The target is 7,8-dihydroneopterin aldolase from Gammaproteobacteria, an enzyme of folate biosynthesis. The site of interest brings together parts of its strands, a tryptophan on a helix and nearby loops, offering a mix of nonpolar surface, exposed backbone and charged side chains. The binder is a nanobody, and residues are numbered sequentially along each chain rather than by an antibody scheme.

Target sequence: MLDIVSVKGLKVSTTIGILDWEKEILQPLVIDLDMYHSCQEAAVTGNIYDALDYAAVSESVRTLLQGSAWGLIETVAEDVAKHIMERFNVRGMTICVKKPTAVAEAEYVSVTITRGVVSA

Starting nanobody: QVQLQESGGGLVQAGDSLRLSCAASGRTFSIRNMGWFRQAPGKEREFVAGIFWRWGFTHYADFVKGRFTISRDNVKNTVYLQMNSLKPEDTAVYYCAAARRNSPNFREEDFDYWGQGTQVTVSS

Structure prediction before any mutation:
């Protein structure tokens, strides 16, 4: 059974969108992460090396997103999920990428994906 | 319906600081963006600074980057513009504006509600 370590509401400004004018500006993205991880070892041992370092995950995601210009939020979701799973040895996760500016009248448009090993 | 009330304008010397406030009232839950625009005599109104209300992301015109800071108080439904290192070129009527939509580049035509403006005069 896997527990969930979550980071909710991670805010990043980056270049996002396929339209020419979008390539010239920074726009907000809001990211929610649910990372499937066993918390039992760290809770029992007290060893930080057994815990998922959510601060490092968050900083790594910011760096990834700010290091490139992005087109689709679908691509952002896929690349961030792959990045986290590979770099932090996360076996499965769900990510939600929200773009508040995507549809003027909507509060946001979002893409949610789940990748890797989850409880089914 | 949203009403906007600016305050904090006045006459200052070059190099001084000034803080503008804009209180929103009415159906404030519908606000998505707020921002500051300015209009100098004989010029078109121009964007100064903006904020995404729910998320707090900020955006600035190139000419004010580093000198002005926009912020908000969600409890008071108030947006602020801290203006530092003021120059005579900053002399203008400053307008608070609110939009019911998330405008990615804070275009003037995307704003639905406007204050009456507050005069800022910066003397040499």

All structures here are models, and every verdict on binding is a prediction drawn from them rather than a measurement.

In the starting design, CDR2 lies against the target's strands around K11, P28 and V30 and also reaches E107. CDR3 meets the target loop running from P100 to E107, along with W21 and Q27. Each variant is made from the best design so far, called the template, and is compared with it.

The first variant is P104->L in CDR3, where the binder's proline rests against target W21, Q27 and T101. With this change, the nanobody is predicted to bind much more loosely. No reliable bound arrangement emerges, so there are no new contacts to inspect. Leucine is nonpolar too, but it reaches farther and lacks proline's hold on the backbone, and either difference could matter.

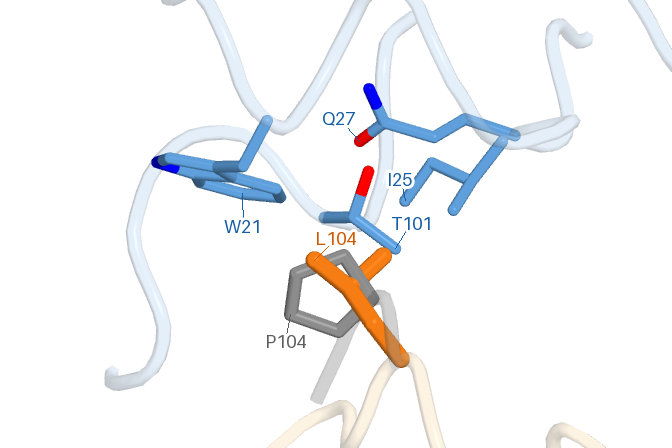
P104->L beside target W21, I25, Q27 and T101, with the old side chain in gray, the new one in orange and target residues in blue. Throughout, dashed lines are the polar contacts of just the one model drawn; some don't hold up in repeat predictions, and the text doesn't count them.

Next is F57->L in CDR2. The binder's phenylalanine lies across target K11, V12, P28 and V30. The change likely disfavors complex formation, and strongly. The model cannot place this variant with confidence. A plausible reading is that a broad, flat ring covers these strand residues in a way that a smaller, branched side chain cannot.

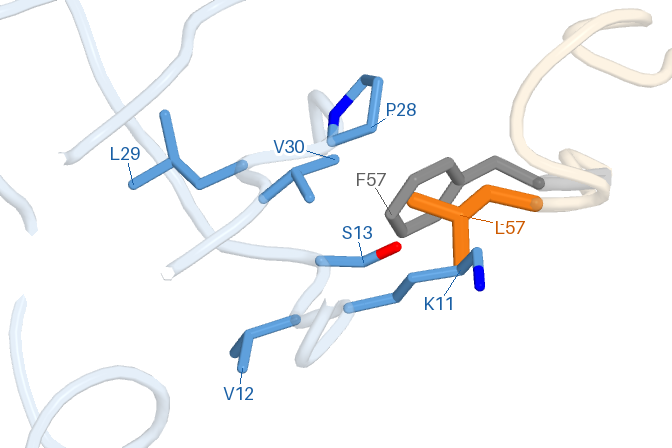
F57->L with target K11, V12, P28 and V30.

R32->Y changes a CDR1 arginine that only grazes target E107. As a result, predicted affinity falls steeply, and the complex has no dependable geometry. Such a light contact hardly explains so large a drop. Perhaps a positive charge is useful near the glutamate, or the rigid ring is hard to accommodate.

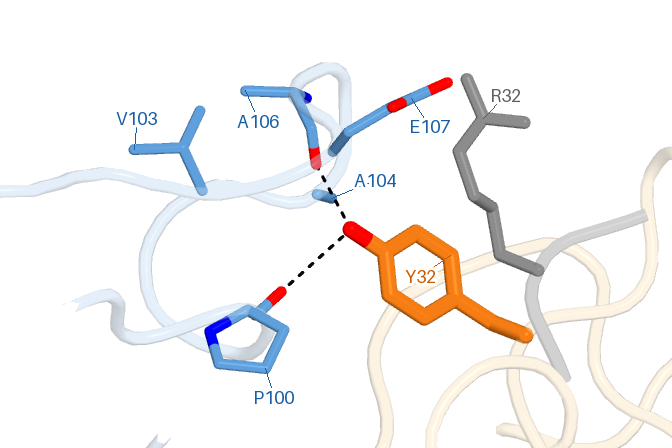
R32->Y near target P100, A104, A106 and E107.

R54->N alters a CDR2 arginine that lies against target E107 and forms a salt bridge with it. As far as modeled binding goes, the change is detrimental. The asparagine makes a hydrogen bond to E107, and binder N102 picks up one to the backbone of target A106. These apparently do not make up for losing a long side chain with a charge opposite to the glutamate's, and the template keeps its arginine.

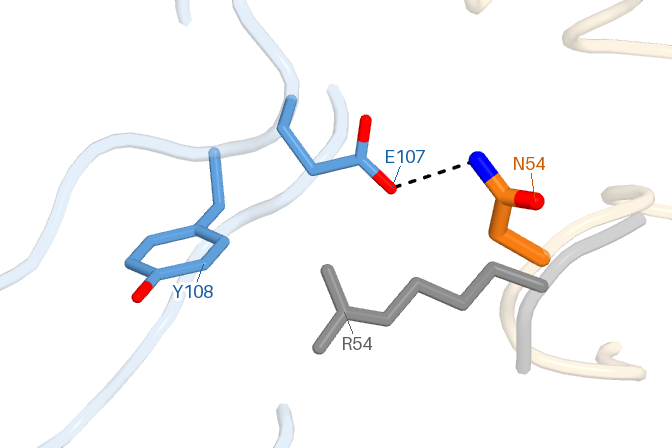
R54->N with target E107 and Y108.

The next variant combines R101->G, N102->Y and P104->Y in CDR3. Binder R101 touches target A104 and pairs with the charge of E105. Binder N102 sits against target P100 and T101 and hydrogen-bonds to the backbone of P100 and E107, while binder P104 meets W21, Q27 and T101. The result is predicted to be a far looser binder than the template, with no convincing docked structure. Removing a salt bridge and putting large rings in place of compact residues could each do harm, and the blame cannot be divided.

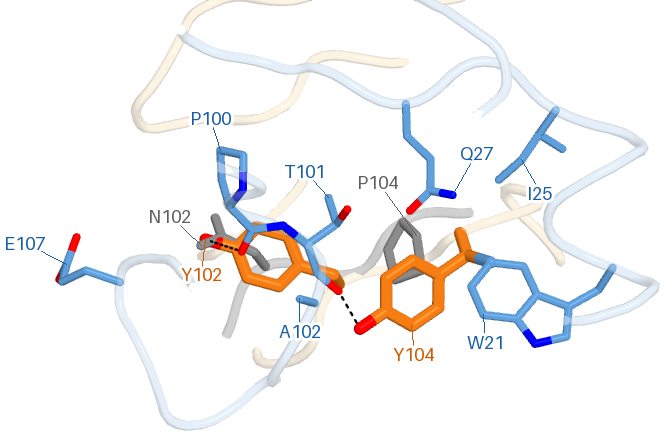
P104->Y and N102->Y with target W21, Q27, P100, T101 and E107.

F52->M replaces a CDR2 phenylalanine that leans on target P28 and T101. This nanobody is expected to bind about as well as the template. Methionine reaches the same residues, while elsewhere binder P104 gains a contact with target I25 and binder F57 loses one with V12. Nonpolar bulk seems sufficient here, even without a ring. With no clear gain, the template retains F52.

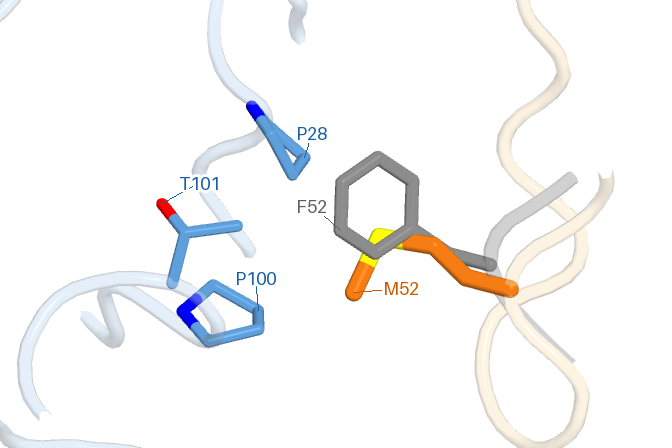
F52->M with target P28, P100 and T101.

P104->G removes the side chain that the binder sets against target W21, Q27 and T101. It likely disfavors complex formation by a wide margin, and the model settles on no trustworthy complex. Glycine offers almost no surface for packing and makes a loop more flexible. Taken with leucine, this suggests the position needs a side chain, but a compact one.

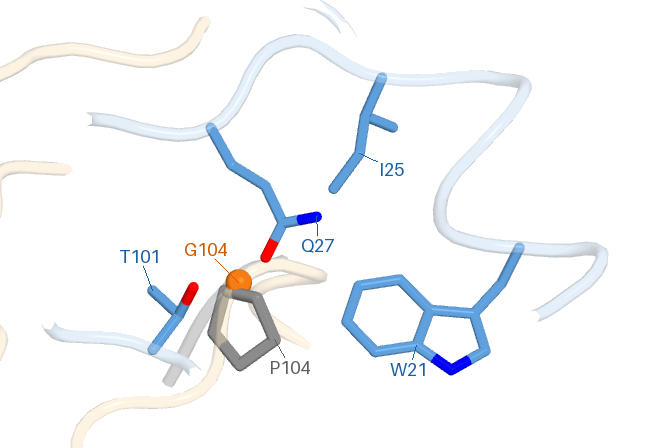
P104->G with target W21, I25, Q27 and T101.

Another variant brings together R32->K, M34->A and P104->A. Binder R32 brushes target E107, M34 makes no lasting contact with the target, and P104 sits against W21, Q27 and T101. With these changes, predicted affinity increases, and all three enter the template.

The new K32 lies against target E107 and forms a salt bridge with it. Binder A34 still has no steady contact, and binder A104 keeps the proline's partners, which fits the idea of a compact side chain there. Binder N102 gains a hydrogen bond to the backbone of target A106, while R54 no longer packs against E107 and F57 lets go of V12. The new salt bridge is an appealing explanation, but this variant alone cannot assign credit.

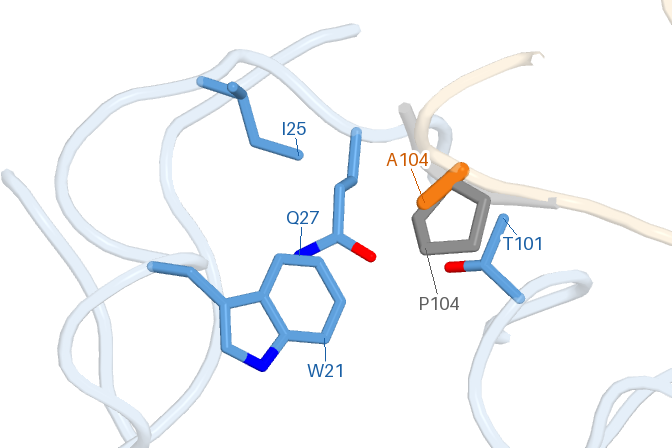
P104->A with target W21, I25, Q27 and T101.

F57->M, N102->W and S103->T are then tried together. In the template, binder F57 covers target K11, P28 and V30, and S103 just skims T101. Binder N102 rests on target P100 and hydrogen-bonds to the backbone of P100 and A106, and its own backbone bonds to that of target A104. For modeled binding, the combination is severely detrimental, leaving no credible bound position. Tryptophan may be too large for the asparagine's place along the loop, and methionine may miss the ring at 57, though neither effect is isolated.

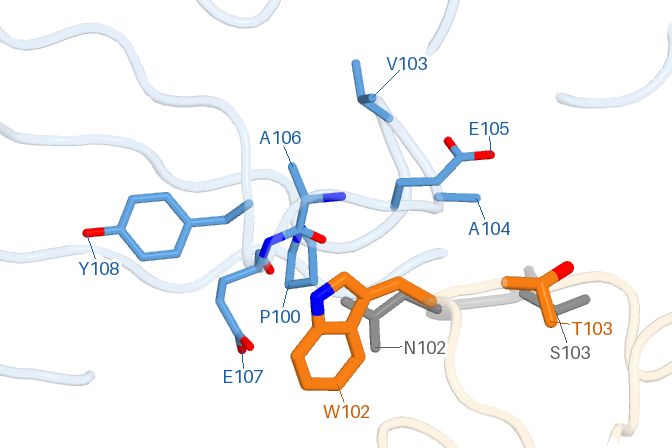
N102->W and S103->T, laid onto the earlier design's pose, with target P100, A104, A106 and E107.

Next comes N105->K, at a CDR3 asparagine that makes only glancing contact with target W21 and I25. The resulting nanobody is predicted to be a tighter binder, and it becomes the template. The lysine settles against W21, and binder F57 regains its contact with target V12. Lysine's long hydrocarbon stem can lie on an aromatic ring, which probably suits this spot better than a short polar amide.

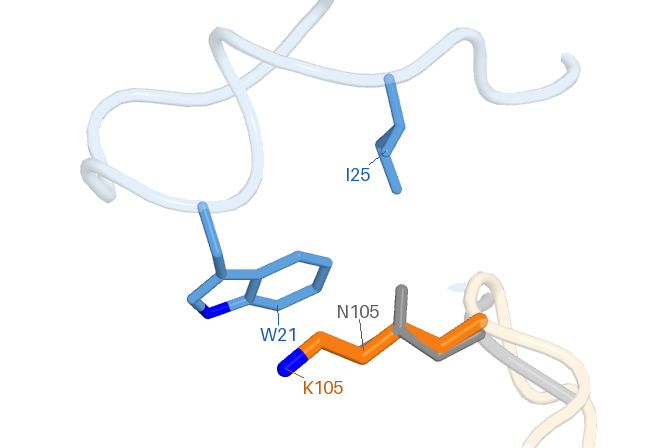
N105->K with target W21 and I25.

F52->Y, R54->E and A104->R make up the following variant. Binder F52 contacts target P28 and T101, R54 holds a salt bridge to E107, and binder A104 meets W21, Q27 and T101. This version is expected to bind much more loosely, and the model finds no secure placement for it. Glutamate at 54 would face a like charge, and arginine at 104 is far larger than the residues tolerated there. Either could be responsible, so little can be said about tyrosine at 52.

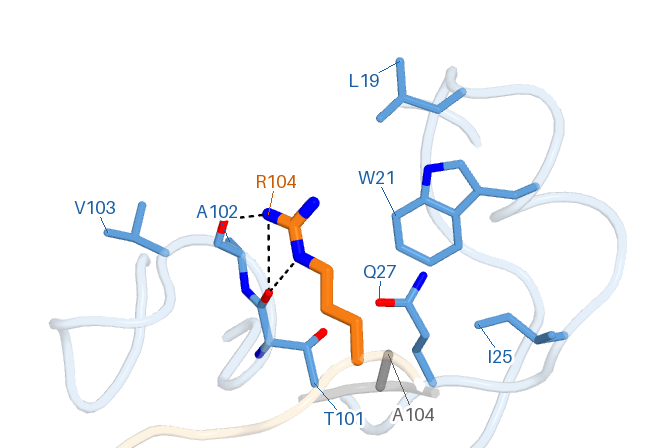
A104->R with target W21, I25, Q27 and T101.

R100->P changes a binder arginine in CDR3 that has no persistent contact with the target. It likely favors complex formation, and the template takes it on. The proline makes no steady contact either, so the contacts do not explain the gain. One possibility is that it stiffens CDR3 in a shape suited to the site.

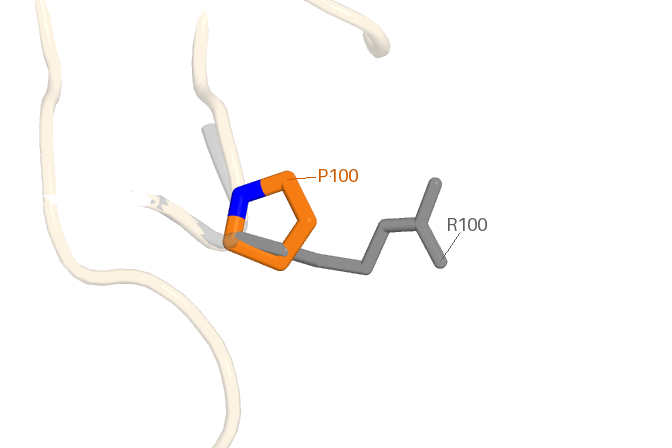
R100->P, with no target residue close enough to be drawn.

W55->Y swaps one aromatic residue for another in CDR2. The binder's tryptophan makes a backbone hydrogen bond to target K11 and lies against V30, P100 and Y108. As a result of the change, predicted affinity decreases, so W55 stays. Tyrosine keeps the hydrogen bond and the contacts with target V30 and P100, but loses Y108. The larger double ring seems necessary to span the whole patch.

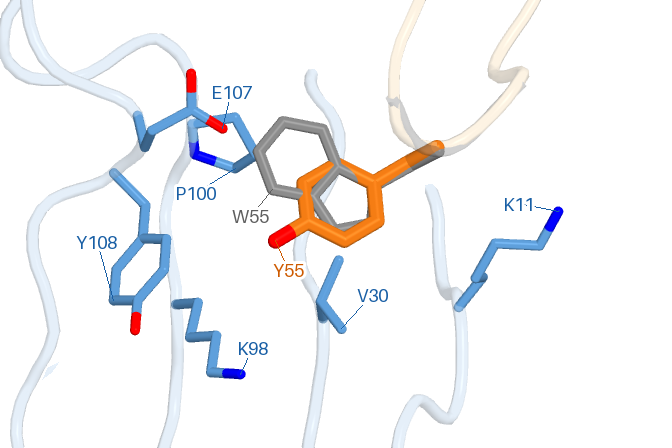
W55->Y with target K11, V30, P100 and Y108.

K32->R restores the original CDR1 residue in place of a lysine that both packs against target E107 and forms a salt bridge with it. In terms of predicted binding, the reversal is detrimental, and lysine is retained. Arginine makes the salt bridge but not the packing contact, which suggests that fit matters as well as charge. This isolates one of the three changes adopted together earlier and supports lysine at 32, at least in the current template.

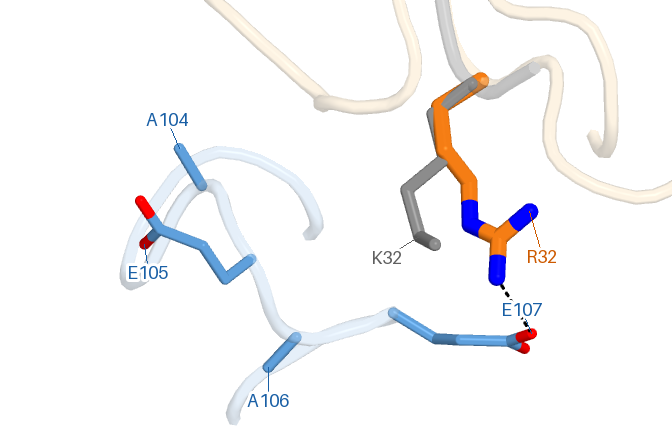
K32->R with target A104, E105, A106 and E107.

A104->H replaces the binder alanine nestled against target W21, Q27 and T101. The variant is predicted to be a much looser binder than the template, and no well-defined complex results. Like leucine, histidine is probably too large for a spot that accepts proline and alanine.

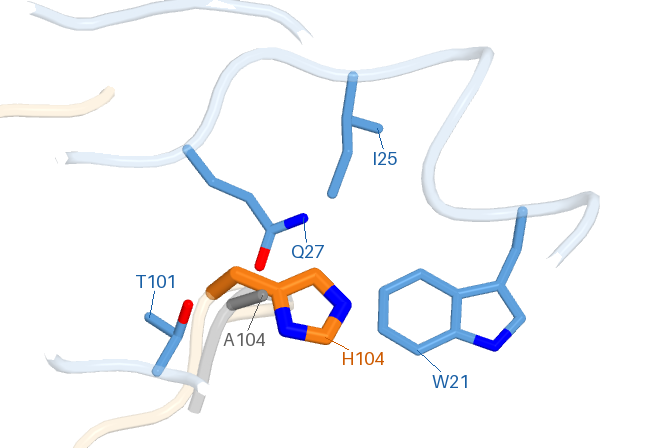
A104->H with target W21, I25, Q27 and T101.

The best design overall is the template carrying R32->K, M34->A, R100->P, P104->A and N105->K. It is predicted to bind far better than the starting nanobody, although confidence in its modeled interface is only moderate.

Final nanobody: QVQLQESGGGLVQAGDSLRLSCAASGRTFSIKNAGWFRQAPGKEREFVAGIFWRWGFTHYADFVKGRFTISRDNVKNTVYLQMNSLKPEDTAVYYCAAAPRNSAKFREEDFDYWGQGTQVTVSS

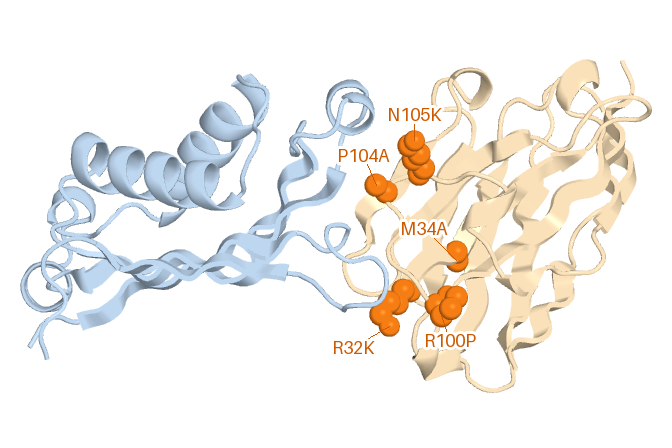
The whole final complex, with the target in pale blue, the binder in pale orange and the side chains that differ from the start as orange spheres.

For this target, the predictions favor broad aromatic side chains in CDR2: tryptophan at binder 55 to span target V30, P100 and Y108, and phenylalanine at 57 to cover K11, P28 and V30. Position 52, against P28 and T101, accepts either phenylalanine or methionine. They also favor positive charge around target E107, supplied by lysine at binder 32 and arginine at 54.

In CDR3, the models prefer a compact residue at binder 104, alanine or proline, and a lysine at 105 to lie on target W21. Proline at binder 100 helps without steady contact. Binder R101 rests on target A104 and E105, and N102 hydrogen-bonds to that loop's backbone. Both look worth keeping, though they were only ever changed alongside other residues. The predictions argue against smaller side chains at 55 or 57, neutral replacements for the charges facing E107, and either glycine or a bulky residue at binder 104.